A binder at this site has to cover exposed aromatic and aliphatic side chains while satisfying the charges and backbone groups scattered among them, across both helices and loops. The target is a DUF433 domain-containing protein from Bacteroidota, and the binder is a nanobody.

Target sequence: MQTLASYITVNPNIQFGKPVFKGTRVPVESLFWHLEKGISLNSFLEDFPSVAKNQAEAVIEWSAKHFAIPAIIEDETTIG

Starting nanobody: QVQLVESGGGLVQPGGSLRLSCAASGFTIKDYIMGWYRQAPGKQRELVARFISPYVSPYADSVKGRFTISGDNAKNTVYLQMNSLKPEDTAVYYCNADNILGPADDDDGVYWGQGTQVTVSS

All structures and binding outcomes here come from computation, and none has been measured. Numbering runs sequentially along each chain, without an antibody scheme. Residues belong to the binder unless marked as the target's.

## Variant 1

Problem: With Asn99 to Arg and Ile100 to Val in CDR3, is predicted binding stronger or weaker than at the start?

Solution: Stronger. Asn99 only grazes target Arg25, whereas Arg99 packs against it and makes backbone hydrogen bonds to target Gln15 and Arg25, which may outweigh the like charges. Val100 keeps isoleucine's contacts with target Val26 and Phe48 but leaves target Arg25. Both substitutions enter the running best.

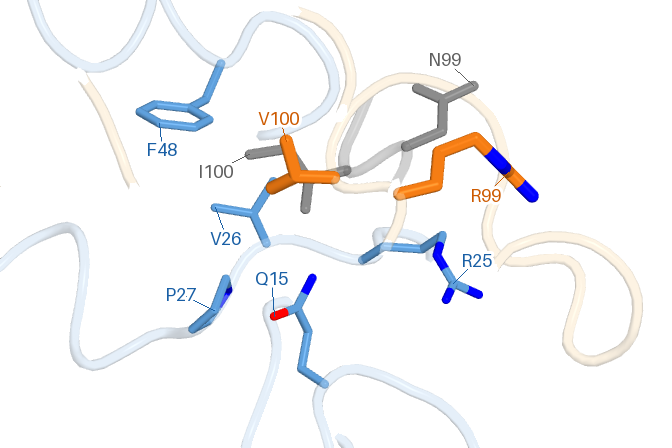
Asn99 to Arg and Ile100 to Val near target Gln15, Arg25 and Phe48, with old side chains gray, new ones orange and target residues blue. Each close-up shows one of several predicted models, with close polar atoms joined by dashes; the description keeps to bonds found in a majority of the models.

## Variant 2

Problem: Is the predicted effect of Ile52 to His and Tyr55 to Arg, in CDR2, positive, negative or null?

Solution: Strongly negative. In the running best, Ile52 brushes target Ser30, His34 and Phe48, and Tyr55 rests on target Ile39. The variant has no reliable placement, so the cost of greater polarity at either position is unclear.

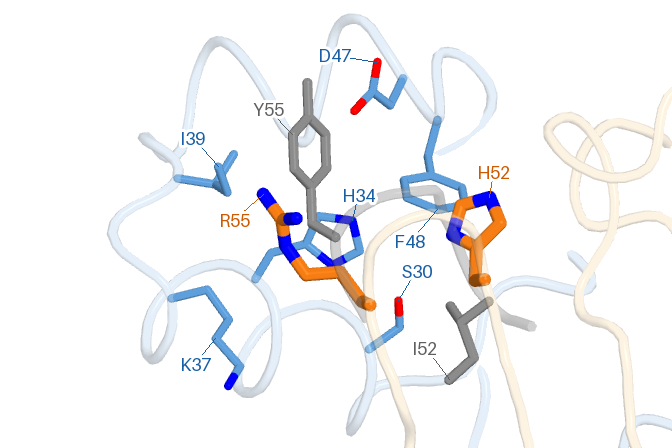
Ile52 to His and Tyr55 to Arg near target His34, Ile39 and Phe48.

## Variant 3

Problem: Is the binder improved by Arg50 to Lys and Ile52 to His in CDR2?

Solution: It appears not; predicted binding worsens sharply, with no dependable complex. Arg50 hydrogen-bonds to target Gln15, and lysine has fewer donors to offer. His52 now features in two large losses, suggesting that it fits poorly, though it is never tested alone.

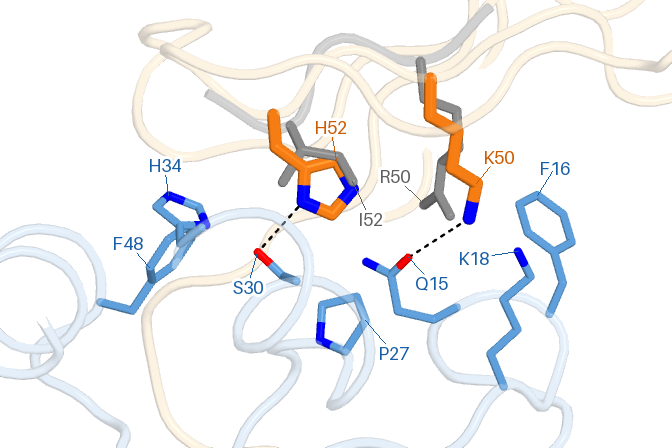
Arg50 to Lys and Ile52 to His near target Gln15, Lys18 and His34.

## Variant 4

Problem: After Asn96 to Met and Val100 to Asn in CDR3, is the binder expected to bind more or less avidly?

Solution: Far less avidly, it seems, and its position becomes uncertain. Asn96 lies against target Phe16, where methionine needs more room. Val100 covers target Val26 and Phe48, a nonpolar patch that probably suits an amide poorly.

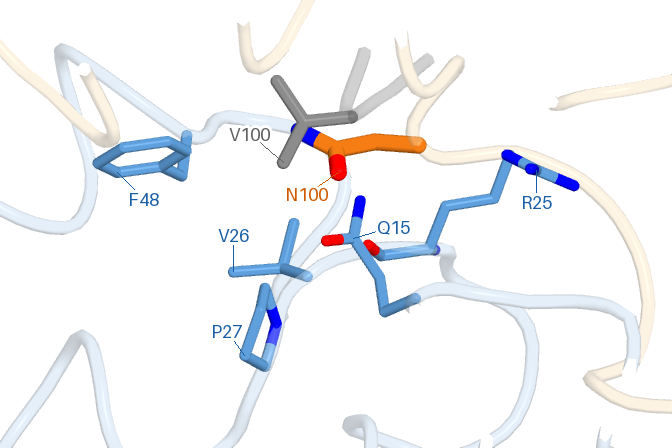
Val100 to Asn, laid onto the earlier design's pose, near target Val26 and Phe48.

## Variant 5

Problem: Do Arg99 to Lys and Pro103 to Arg in CDR3 hurt or help predicted binding?

Solution: They hurt badly, leaving no trustworthy pose. Lysine lacks the flat guanidinium group with which Arg99 may lie against target Arg25. Pro103 only skims that same target residue, and arginine there could add repulsion and loosen the loop.

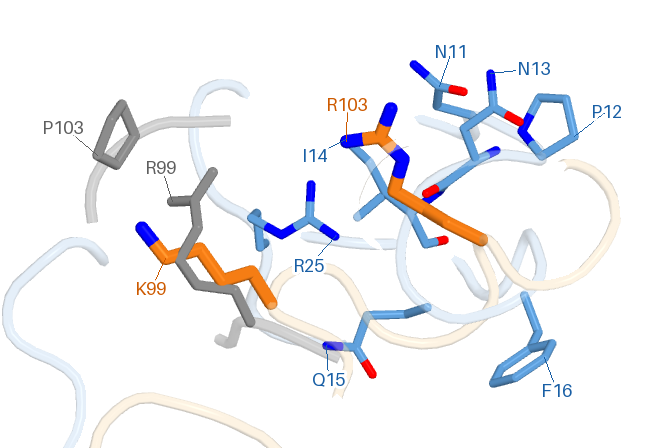
Arg99 to Lys and Pro103 to Arg, laid onto the earlier design's pose, near target Gln15 and Arg25.

## Variant 6

Problem: Do Gly102 to Leu and Asp106 to Gln in CDR3 make a stronger or weaker predicted binder than the running best?

Solution: Weaker, with uncertain placement. Gly102 has no lasting target contact and Asp106 only grazes target Arg25, so contacts explain little. The loop may need glycine's flexibility or aspartate's charge.

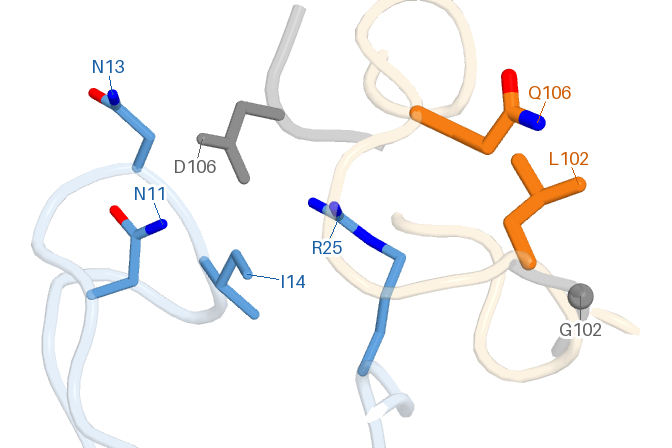
Gly102 to Leu and Asp106 to Gln near target Asn13, Ile14 and Arg25.

## Variant 7

Problem: Is the effect of Arg50 to Lys in CDR2 and Val100 to Ile in CDR3 on computed affinity positive, negative or null?

Solution: Strongly negative, without a credible pose. Isoleucine already fits against target Val26 and Phe48 in the starting design, so suspicion falls on Lys50, which may not reproduce arginine's bond to target Gln15. Crowding between Ile100 and Arg99 is also possible.

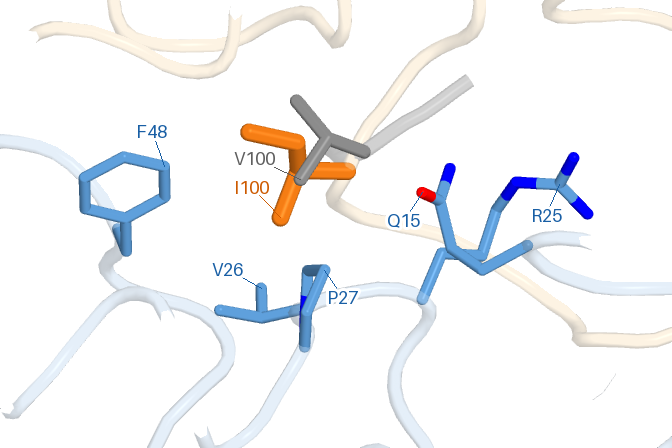
Val100 to Ile near target Arg25, Val26 and Phe48.

## Variant 8

Problem: Is the binder improved by Tyr55 to Trp in CDR2 and Pro103 to Asp in CDR3?

Solution: It appears not; predicted binding falls steeply and the pose is unresolved. Tryptophan may be too bulky where Tyr55 meets target Ile39. Both proline replacements, with opposite charges, accompany large losses, hinting that its rigidity matters beside target Arg25.

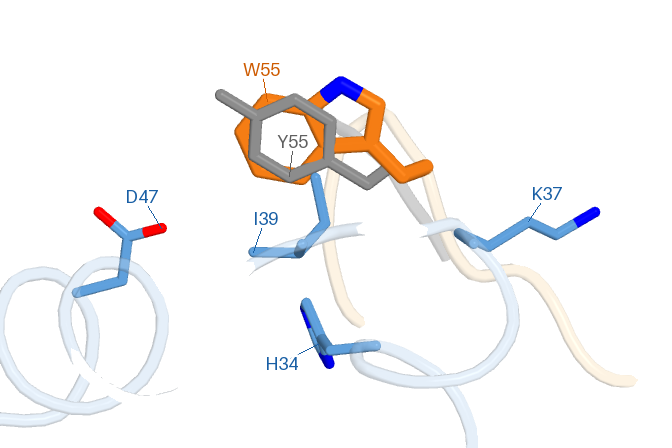
Tyr55 to Trp near target His34, Ile39 and Asp47.

## Variant 9

Problem: After Tyr55 to Arg in CDR2 and Leu101 to Gln in CDR3, is modelled binding more or less avid?

Solution: More avid, it seems. Arg55 preserves the packing on target Ile39 and adds a salt bridge to target Asp47. Gln101 trades leucine's contact with target Phe48 for a hydrogen bond to the backbone of target Asp47. Ala104 also gains a backbone bond with target Gly23. Both substitutions are kept, and Arg55's presence here points further toward His52 as the trouble in variant 2.

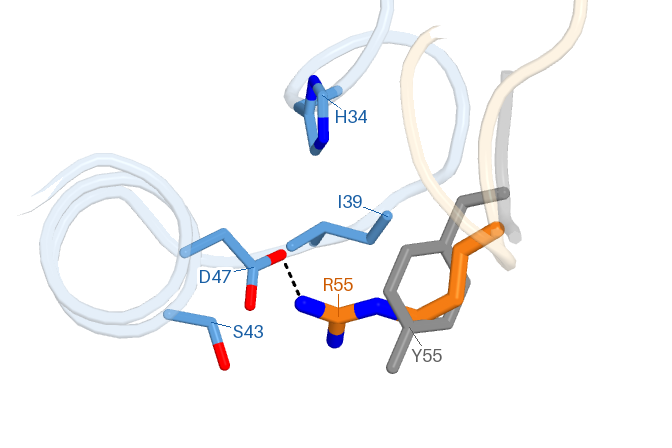
Tyr55 to Arg near target Ile39, Ser43 and Asp47.

## Variant 10

Problem: Do Arg99 to Asn and Gln101 to Gly in CDR3 hurt or help predicted binding?

Solution: They hurt greatly. Asn99 loses arginine's packing on target Arg25 and its backbone bonds to target Gln15 and Arg25. Gly101 has no side chain to reach target Asp47. Neighboring Asp98 also loses a backbone bond to target Gln15, suggesting that the loop shifts.

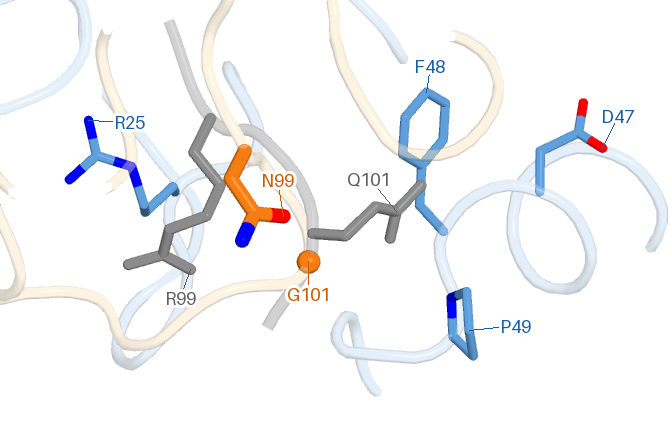
Arg99 to Asn and Gln101 to Gly near target Arg25 and Asp47.

## Variant 11

Problem: With Ile33 to Met in CDR1 and Pro54 to Glu in CDR2, is predicted binding stronger or weaker?

Solution: Weaker. Met33 keeps the contact with target Pro27 and also reaches target Phe48, while neither residue at 54 touches the target steadily. Asp98 loses a backbone bond to target Gln15, which may matter more than the added packing.

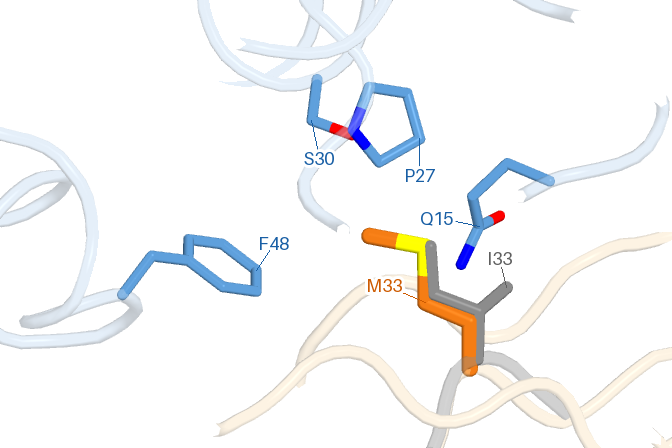
Ile33 to Met near target Pro27 and Phe48.

## Variant 12

Problem: Is the predicted effect of Pro58 to Ser in CDR2 and Asp98 to Trp in CDR3 positive, negative or null?

Solution: Strongly negative, with no convincing complex. Asp98 makes several hydrogen bonds with target Gln15 and a salt bridge to target Arg25, a role that bulky, neutral tryptophan is unlikely to fill. Serine also offers target Trp33 less nonpolar surface than Pro58.

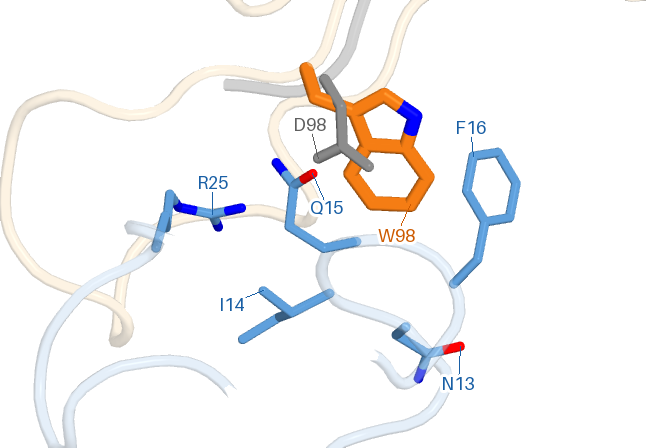
Asp98 to Trp near target Gln15, Phe16 and Arg25.

## Variant 13

Problem: Is the binder improved by Pro58 to Val in CDR2 and Asp108 to Asn in CDR3?

Solution: It appears so, by prediction. Valine packs against target Trp33 as proline does, and position 108 has no stable contact before or after. Arg55 gains a hydrogen bond to the backbone of target Ser43, perhaps because CDR2 settles differently. Both substitutions carry forward, with their separate contributions unknown.

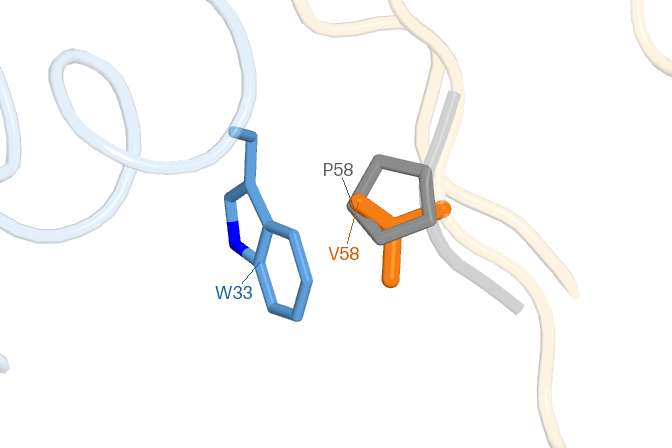
Pro58 to Val beside target Trp33.

## Variant 14

Problem: After Asn96 to Asp and Asp98 to Glu in CDR3, is modelled binding more or less avid?

Solution: Much less avid, it seems. Glu98 keeps the charge but loses the bonds to target Gln15 and Arg25, lying against target Phe16 instead. Asp96 and framework Tyr37 both lose that ring, and new backbone bonds from Asp107 and Asn108 to target Arg25 apparently cannot compensate. Side-chain length at 98 probably matters.

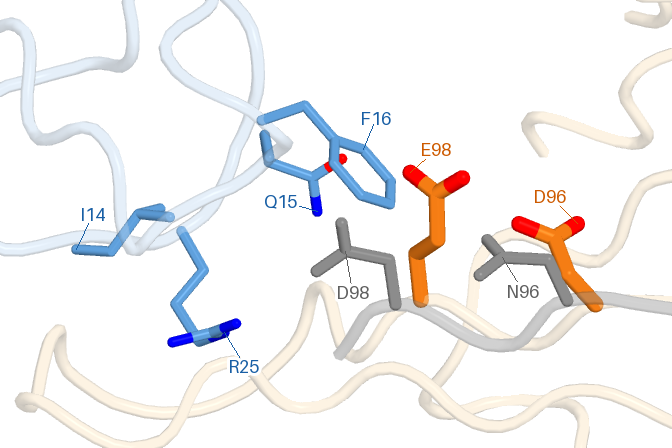
Asn96 to Asp and Asp98 to Glu near target Gln15, Phe16 and Arg25.

## Variant 15

Problem: Do Val56 to Ile in CDR2 and Arg99 to Asp in CDR3 hurt or help predicted binding?

Solution: They hurt severely. Ile56 extends valine's packing on target Trp33 and His34 to target Lys37 and Ile39. Yet Asp99, despite its complementary charge, hardly meets target Arg25 and loses arginine's backbone bonds. Arg50 also loses a salt bridge to target Glu29. Fit at 99 may count for more than charge pairing.

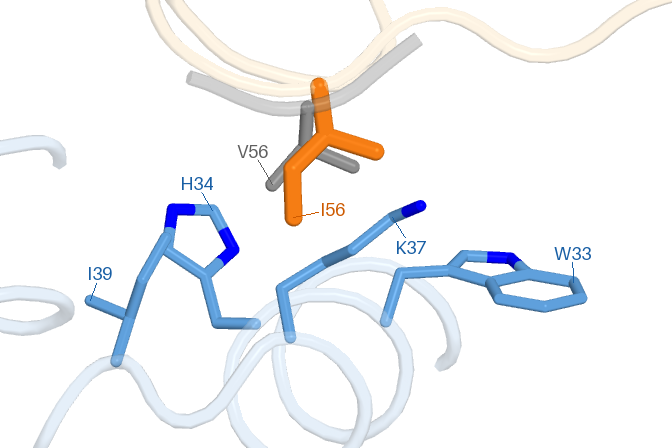
Val56 to Ile near target Trp33, His34, Lys37 and Ile39.

## Variant 16

Problem: With Arg99 to Tyr and Gln101 to Met in CDR3, is predicted binding stronger or weaker?

Solution: Much weaker. Tyr99 retains the backbone bond to target Arg25, but loses the packing there and the bond to target Gln15. Methionine cannot replace glutamine's hydrogen bond and only brushes target Asp47, Phe48 and Pro49. Val100 also slips off target Val26.

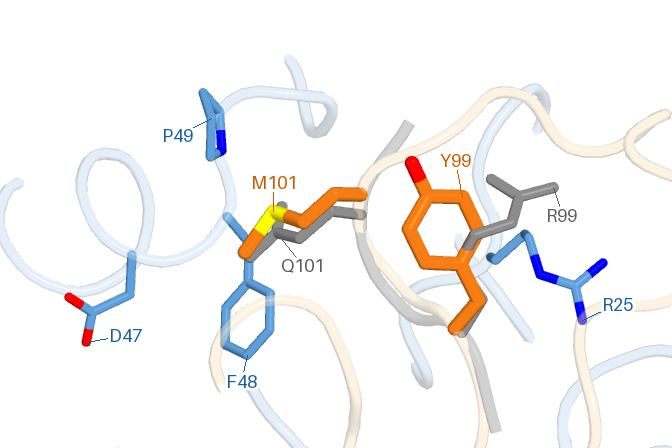
Arg99 to Tyr and Gln101 to Met near target Arg25, Asp47 and Phe48.

## What the predictions favor

The overall best is variant 13, carrying Tyr55 to Arg, Pro58 to Val, Asn99 to Arg, Ile100 to Val, Leu101 to Gln and Asp108 to Asn. It is predicted to bind far better than the start, with moderate confidence in the interface.

Final nanobody: QVQLVESGGGLVQPGGSLRLSCAASGFTIKDYIMGWYRQAPGKQRELVARFISPRVSVYADSVKGRFTISGDNAKNTVYLQMNSLKPEDTAVYYCNADRVQGPADDDNGVYWGQGTQVTVSS

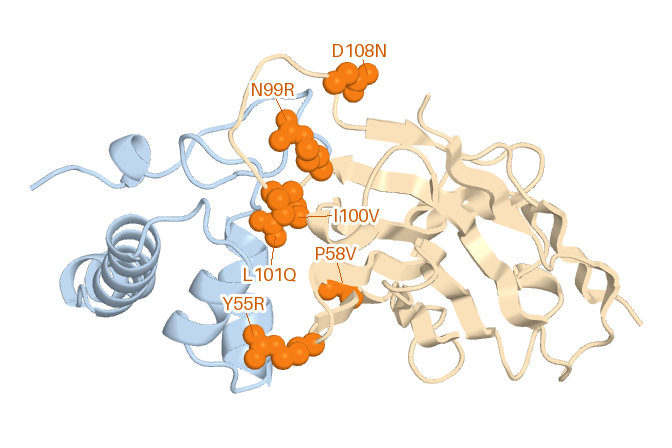
The final complex, with the target pale blue, the binder pale orange and side chains that differ from the start as orange spheres.

Because substitutions come in pairs, preferences at single positions are inferences. The predictions favor a short acid at 98 and arginine at 99 to hold target Gln15 and Arg25. They favor Arg55 and Gln101 as polar partners for target Asp47, and Arg50 opposite target Glu29. Compact nonpolar side chains suit the hydrophobic patches: Val100 on target Val26 and Phe48, and Val56 and Val58 on target Trp33. Asn96 and framework Tyr37 and Trp112 cover target Phe16.

The predictions argue against lengthening Asp98, replacing Arg99, putting lysine at 50 or histidine at 52, and disturbing Gly102 or Pro103. They also discourage seeking extra packing or charge pairing at the expense of the hydrogen bonds around target Gln15 and Arg25.